Editing a nanobody against a bacterial GIY-YIG nuclease

The target is a bacterial GIY-YIG nuclease family protein: MFCVYAIESVAKKRVYIGHTNSIDNRLKYHNSGYVKSTSKDMPWRLVAVERIEGKDQARWIERSLKKSRGKRLKWMDKNRV

The starting nanobody, numbered sequentially along its chain: QVQLVESGGGLAQAGGSLRLSCAASGRISSDIFIAWFRQPPGKEREFVAAGAVNFKKAYYADSVKGRFTISRDNAKNTVYLQMNSLKPEDTAVYYCAAIPIFGVLSGRSSDYWGQGTQVTVSS

Predicted starting complex, target first:
């Protein structure tokens, strides 16, 4: 079981979209500085999550949300934690 | 549900030190960041430092790294900001905030903010 997630920087109000099979571990990973694309805006909080059964579907949804701010904002509002 | 009270602000000389306290009352989840923000005169509020029990890590704005240290006393439900090597640009109202790690987007969150404490650093 996978999920698509959005995290928001506490410091910078930046949003990052990803997918994972373990959201708690992934959030810890981001906040430990191991992800280069997110390490400069630590710390991060989880603001939205959607459960997705398949990895390929989760990757597709993530890509779609990265391409469109309008879709991303609607998705985040619908799936807010 | 939670109230935050900052204290320890005041007047300091450049190069000096101050320690701010943020005392929390009421119920606080272990799934929160306790953070310090500041608002310099005529500018927007900016991030200073944050810590969370869940990550056992402190985070700092680049402008304060090496000079400021965040720490906590969980028994007293209090977070501290030790400010060393103070500069006139550190002059601001300092705010403590409780920010849920598993929160909602800004403007709809139950973030809790203190009233602020003034820090003034003279040259």
């Amino acid at each position: 079981m996978f999920c698509v997630y959005a995290i928001e920087s506490v410091a910078k109000k930046r949003v990052y979209i990803g997918h994972t099979n373990s959201i708690d571990n992934r959030l810890k990973y981001h906040n430990s500085g191991y992800v280069k694309s997110t390490s400069k805006d630590m710390p991060w909080r989880l603001v939205a999550v959607e459960r997705i059964e398949g990895k390929d579907q989760a990757r597709w949804i993530e890509r779609s949300l990265k391409k469109s701010r309008g879709k991303r904002l609607k998705w985040m509002d619908k799936n807010r934690v | 549900q939670v109230q935050l009270v900052e204290s320890g602000g005041g007047l300091a000389q450049a190069g000096g030190s101050l320690r701010l306290s943020c005392a929390a009352s009421g119920r606080i989840s272990s799934d929160i960041f306790i953070a310090w923000f500041r608002q310099p005169p005529g500018k927007e509020r900016e991030f200073v430092a944050a810590g969370a029990v869940n990550f056992k890590k402190a985070y700092y704005a680049d402008s304060v790294k090496g000079r400021f240290t965040i720490s906590r006393d969980n028994a007293k439900n209090t977070v501290y900001l030790q400010m060393n090597s103070l500069k006139p640009e550190d002059t601001a109202v300092y705010y403590c905030a409780a920010i849920p790690i598993f929160g909602v987007l800004s403007g709809r969150s139950s973030d809790y903010w203190g009233q602020g404490t003034q820090v003034t650093v003279s040259s």

Every structure and every effect on binding described here is a computed prediction, not a measurement.

What happens when CDR3 receives I99E, F102W and L105Y?

The variant is predicted to bind far worse than the starting design, and no reliable pose emerges. Before the edits, I99 lies against the target's V10 and R45, F102 against its L27 and L46, and L105 makes no lasting contact. A charge beside the target's valine or a bulkier ring beside its leucines could each disturb the fit.

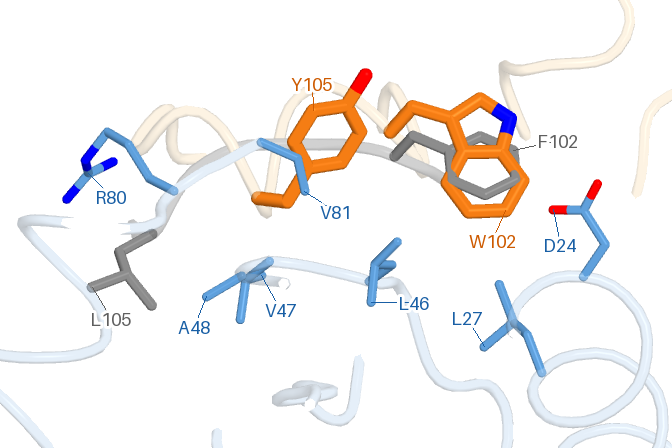
F102W and L105Y on the earlier pose near target D24, L27, L46 and V81, with old side chains gray, new ones orange and target residues blue. Throughout, dashed lines are the polar contacts of just the one model drawn; the text follows the consensus of the predictions, so the two can differ.

How does the starting design respond to F33R and Y59M?

Predicted binding is much worse, and the nanobody's position becomes uncertain. F33, in CDR1, covers the target's V10, P43 and W44, a nonpolar patch that probably suits arginine poorly. Y59, in CDR2, rests on the target's M42 and P43 and hydrogen-bonds to its N31 backbone, a bond methionine's side chain cannot replace.

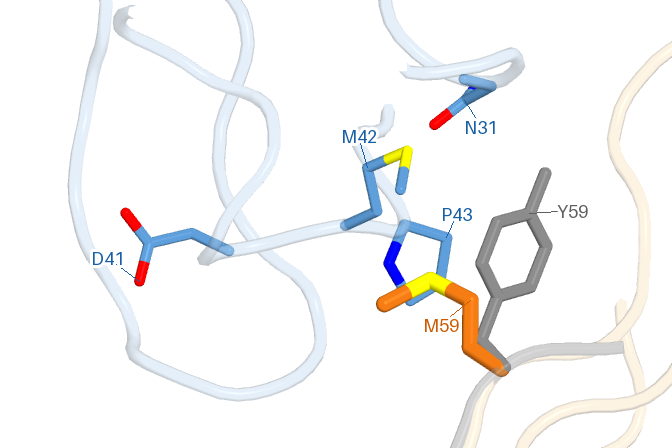
Y59M on the earlier pose, beside target N31, M42 and P43.

What about F33V with G103Y in CDR3?

This pair is also predicted to bind far worse, with no dependable pose. Valine is nonpolar but may be too short to reach the patch F33 covers. G103 only grazes the target's L46 and V81, and tyrosine there could crowd them or restrict a loop that needs glycine's flexibility.

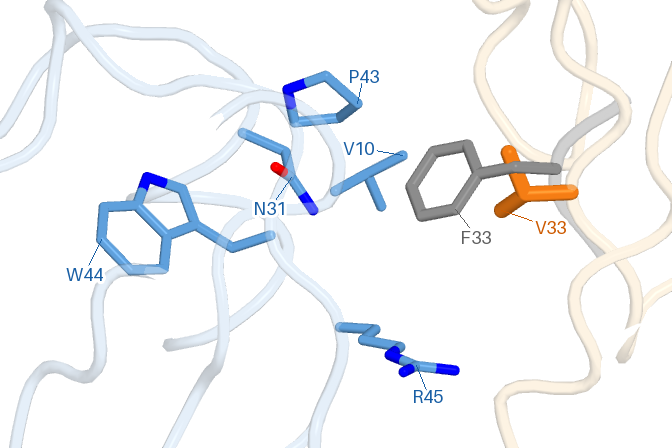
F33V on the earlier pose, near target V10, P43 and W44.

How do F55T in CDR2 and G103W fare?

The variant is expected to bind much worse and cannot be placed with confidence. Threonine removes a ring that lies against the target's K28 and N31, while tryptophan again puts a large side chain where glycine skims the target's L46 and V81. Either could be responsible.

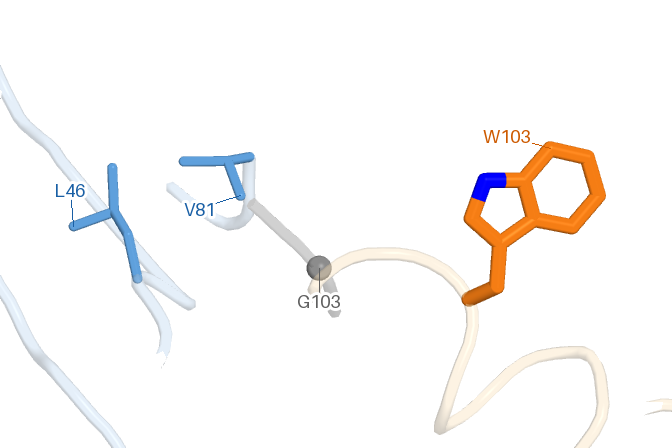
G103W on the earlier pose, beside target L46 and V81.

What follows from Y59I and F102W?

Modelled binding is far worse, again without a trustworthy pose. Isoleucine lacks the hydroxyl and flat ring that Y59 offers to the target's N31, M42 and P43. Tryptophan may be too broad for F102's place against the target's L27 and L46, though it is not tested alone.

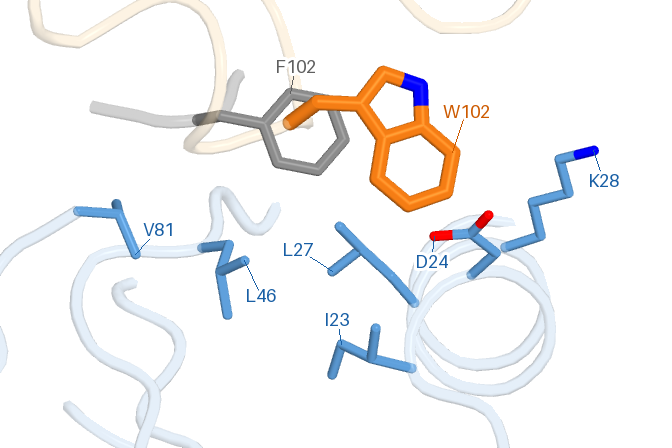
F102W among target D24, L27, K28 and L46.

What do L105E and R108A do in CDR3?

The variant is predicted to bind better and becomes the current lead, so both edits carry forward. Neither position holds a steady contact with the target before or after. Elsewhere, the nanobody's K57 gains a hydrogen bond to the backbone of the target's S32. The edits make CDR3 more negative and may shift how it sits, but their own contacts do not explain the gain.

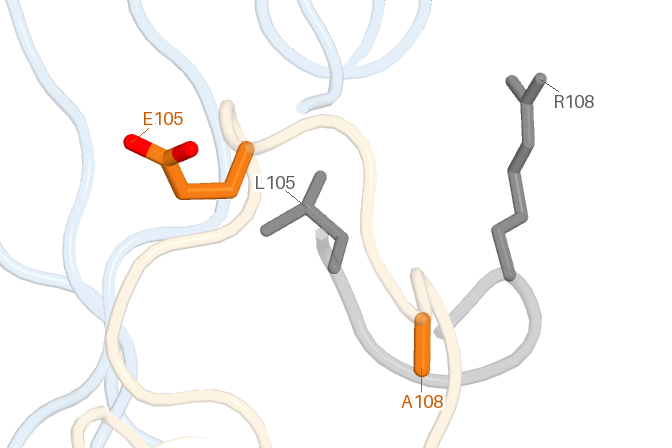
L105E and R108A, with the old binder laid onto the new pose and no target residue close enough to draw.

How does the current lead take F33T and A50V?

It is predicted to bind far worse, and no clear pose remains. In the lead, F33 covers the target's V10 and P43, and A50 in CDR2 just brushes that same proline. Short, polar threonine probably covers this patch poorly, and valine adds bulk where there may be little room.

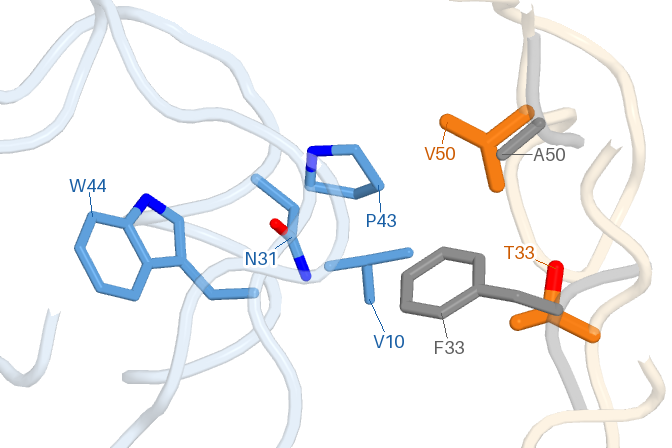
F33T and A50V on the earlier pose, near target V10, N31, P43 and W44.

What comes of A58T in CDR2 and P100R in CDR3?

Predicted binding is much worse than the lead's. Position 58 stays off the target, and arginine at 100 grazes the target's R45 just as proline does. The nanobody's F55 loses its contacts with the target's K28 and N31, while F102 picks up that K28. Removing the rigid proline may loosen CDR3, and it also adds a positive charge near a target arginine.

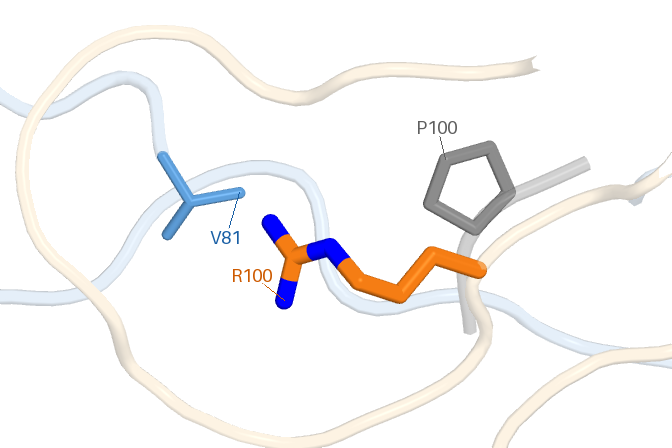
P100R with target V81.

What is the effect of A52D and F55I in CDR2 with I101V in CDR3?

The variant is predicted to bind worse. Position 52 has no steady contact either way, and V101 keeps isoleucine's contact with the target's L27 and its backbone-to-backbone hydrogen bond with the target's L46. I55, however, loses the target's K28 and N31, and K57 trades its hydrogen bond at the target's S32 for simple packing. F102 gains the target's L46, but the CDR2 losses may outweigh that.

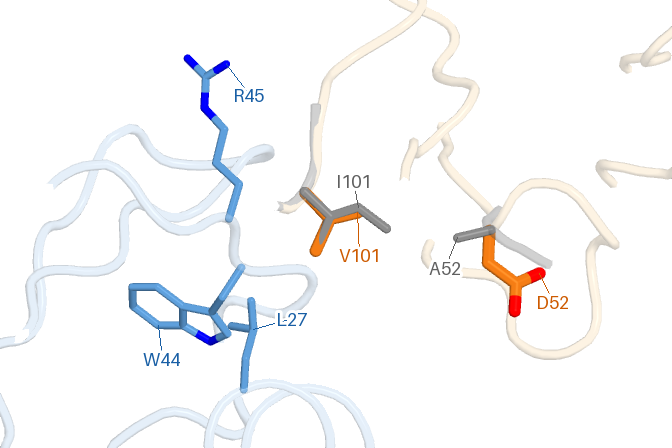
I101V and A52D, with target L27, W44 and R45.

How do P100R, V104A and E105R play out in CDR3?

They are predicted to make binding far worse. Alanine barely reaches the target's V81, which V104 sits against. R100 only skims the target's R45, and R105 finds no steady partner. The reduced nonpolar contact and the missing proline are plausible causes, though they cannot be separated here.

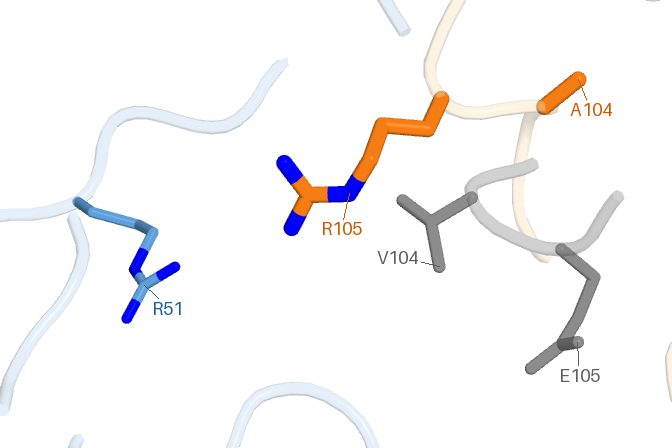
E105R and V104A near target R51, with the old binder laid onto the new pose.

What if CDR3 takes I101L and S110F?

The result is far worse predicted binding and no credible pose. I101 touches the target's L27 and pairs its backbone with the target's L46, whereas S110 has no steady contact. Leucine moves the side chain's branch point and phenylalanine adds bulk, so either might reshape the loop.

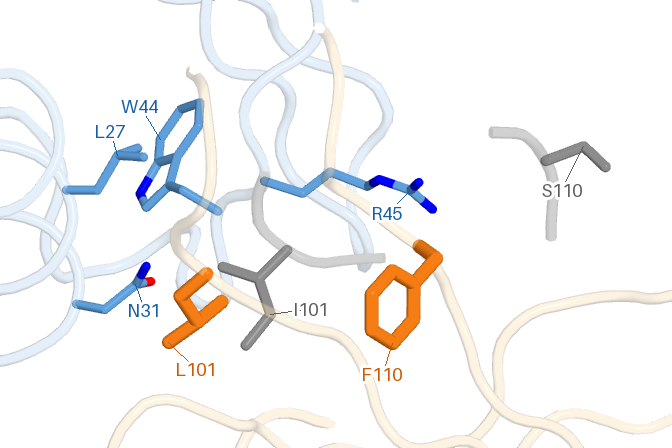
I101L and S110F, with target L27, N31, W44 and R45.

What happens when P100R joins I101L and S110F?

This too is predicted to bind far worse than the lead, with its placement unresolved. Replacing the proline that brushes the target's R45 does not rescue the other two edits. Since they already lose the pose without it, little is learned about arginine itself.

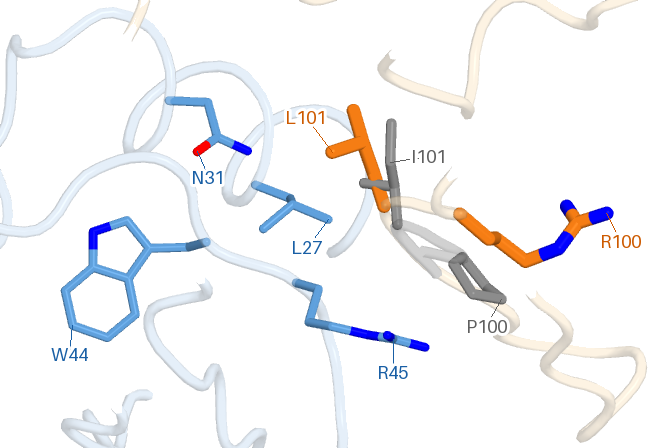
I101L and P100R, with target L27, N31, W44 and R45.

Where do A50T, F55Y and G103P leave the design?

It is expected to bind much worse. T50 now packs against the target's P43, and P103 against its L46 and V81. Yet Y55 loses the target's K28 and N31, both F33 and the framework residue F47 leave the target's V10, and K57 loses its bond to the target's S32. Closer contact at two small positions may push the nanobody off more useful ones.

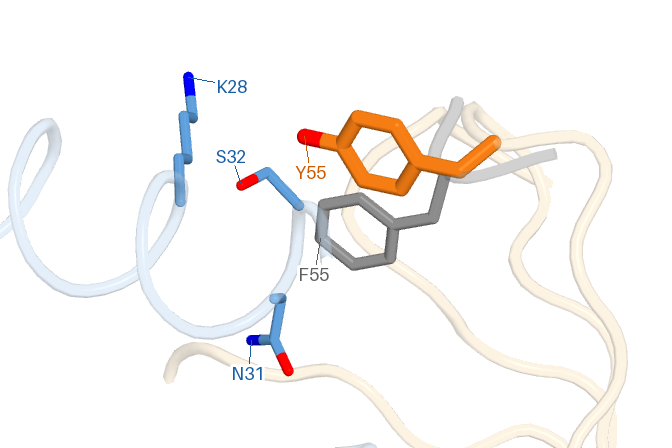
F55Y near target K28, N31 and S32, with the old binder laid onto the new pose.

How does I101L behave alongside E105R?

The pair is predicted to bind far worse. L101 keeps both the contact with the target's L27 and the backbone bond to its L46, and R105 has no steady partner. Elsewhere, F102 gains the target's K28 while F33 loses its V10. The edited residues' contacts do not explain the drop, though weaker coverage of that valine may contribute.

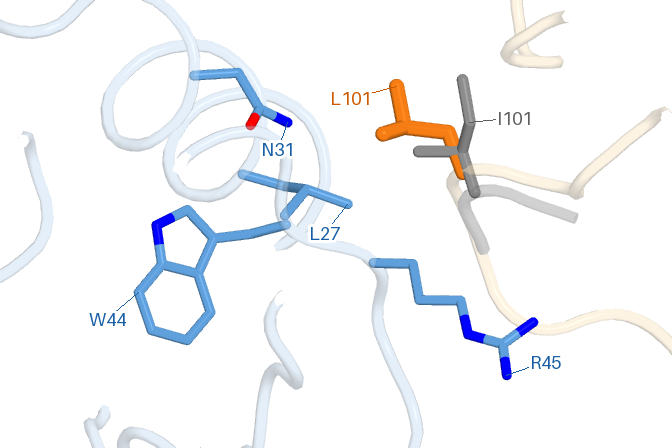
I101L with target L27, N31, W44 and R45.

What do A50M and Y59W bring to CDR2?

Modelled binding is far worse, with no settled pose. Both edits enlarge side chains next to the target's P43, which A50 grazes and Y59 rests on, so crowding is plausible. Tryptophan also lacks the hydroxyl that tyrosine can offer the target's N31 backbone.

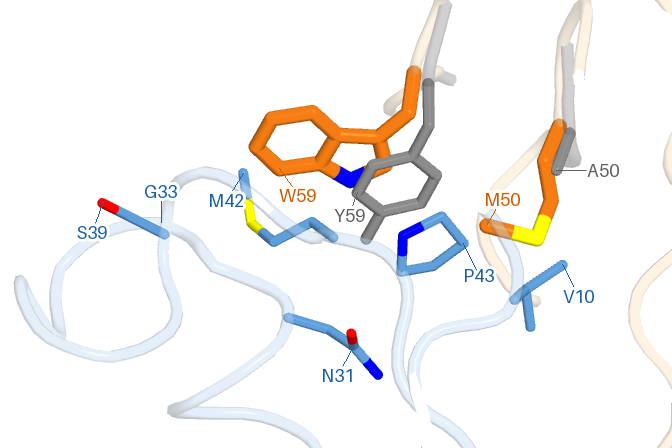
Y59W and A50M on the earlier pose, near target N31, M42 and P43.

How does CDR3 handle F102M, G103V and V104W?

The variant is predicted to bind worse. M102 keeps the contacts that F102 makes in the lead, with the target's D24 and L27. V103 settles against the target's V81, but W104 only brushes that residue and the target's L46, giving up valine's closer fit. K57 also loses its bond to the target's S32. The larger side chains seem to rearrange the packing without improving it.

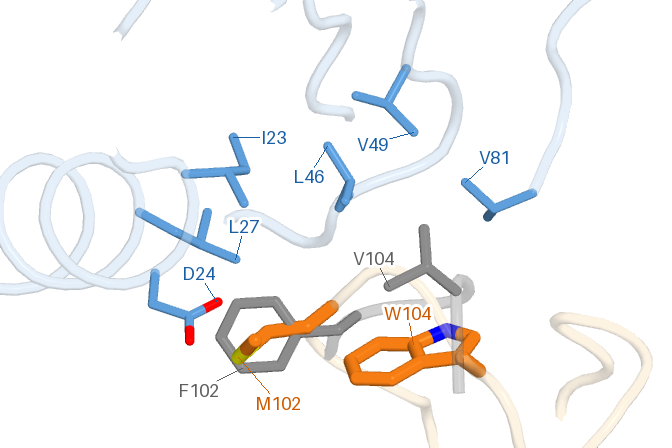
F102M and V104W, near target D24, L27, L46 and V81.

What happens when F33L accompanies I101L and E105R?

The variant is predicted to bind better and becomes the current lead, carrying all three edits forward. L33 retains the target's V10 and P43. L101 shifts from the target's L27 to its R45 while keeping the backbone bond to L46, and R105 forms a salt bridge with the target's D24. K57 loses its bond to the target's S32 but gains its M42, Y59 adds packing on its N31, and F102 reaches its L46.

Because I101L and E105R without F33L are predicted to bind far worse, F33L makes the difference in this setting. Leucine may keep the nonpolar patch covered while letting CDR3 settle differently. Its effect alone is untested.

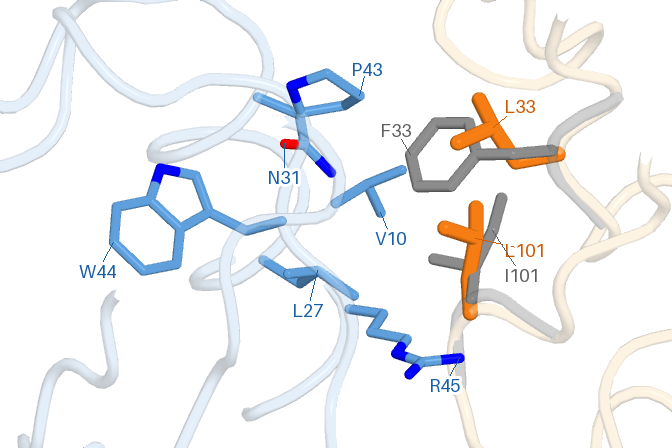
I101L and F33L, with target V10, L27, P43 and R45.

What results from I32Y in CDR1 with P100R and S109D in CDR3?

Predicted binding is worse than the new lead's. Positions 32 and 109 have no steady contact before or after. R100 gains a hydrogen bond from its backbone to the target's R45, but L33 loses the target's V10, Y59 its packing on the target's N31, and R105 its salt bridge with the target's D24. The new bond appears not to repay those losses.

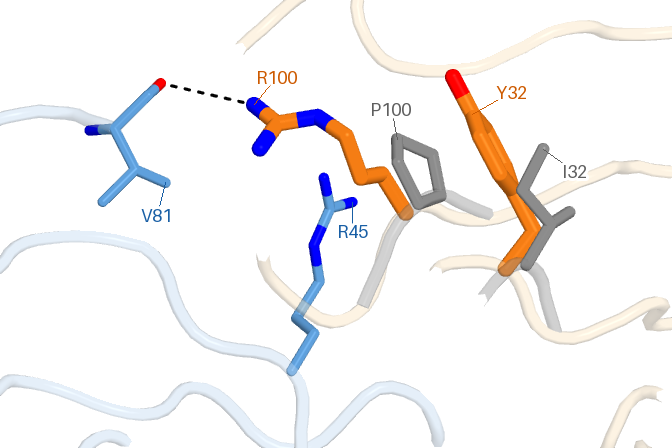
P100R and I32Y, with target R45 and V81.

The best design overall carries F33L, I101L, L105R and R108A. It is predicted to bind far better than the start, with moderate confidence in its modelled interface.

Its sequence is: QVQLVESGGGLAQAGGSLRLSCAASGRISSDILIAWFRQPPGKEREFVAAGAVNFKKAYYADSVKGRFTISRDNAKNTVYLQMNSLKPEDTAVYYCAAIPLFGVRSGASSDYWGQGTQVTVSS

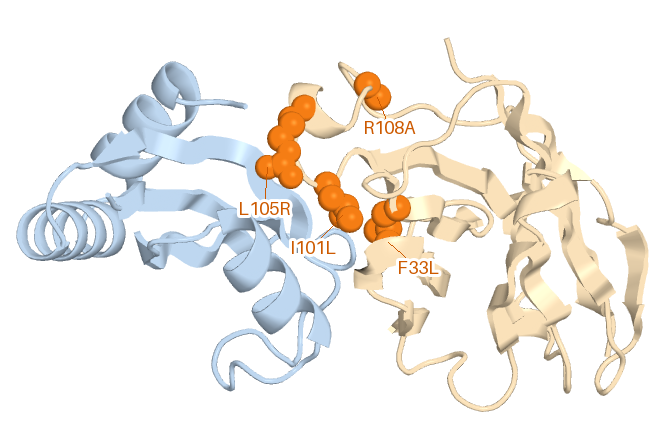
The final complex, with the target pale blue, the binder pale orange and side chains that differ from the start as orange spheres.

What does this target want from a binder?

The predictions favor nonpolar coverage of the target's V10 and P43, supplied by the nanobody's L33 and F47, with F37 and I99 also against the valine. At position 33, phenylalanine and leucine appear in the leading designs, while variants with arginine, valine or threonine lose the pose. In CDR2, the favored Y59 combines a ring against the target's M42 and P43 with a hydrogen bond to its N31 backbone, and K57 packs alongside.

In CDR3, the predictions favor an aliphatic residue at 101 whose backbone pairs with the target's L46, and phenylalanine at 102 against the target's D24, L27 and L46. Opposite charges complete the interface, with D111 meeting the target's R45 and R105 its D24, though the latter bridge forms only in the best combination.

The predictions disfavor enlarging the nanobody's A50 or G103, putting tryptophan at 102, and replacing F55, Y59 or P100, even though F55 has no steady contact in the final model. Each of these edits came with others, so the warnings apply most firmly to the combinations tried.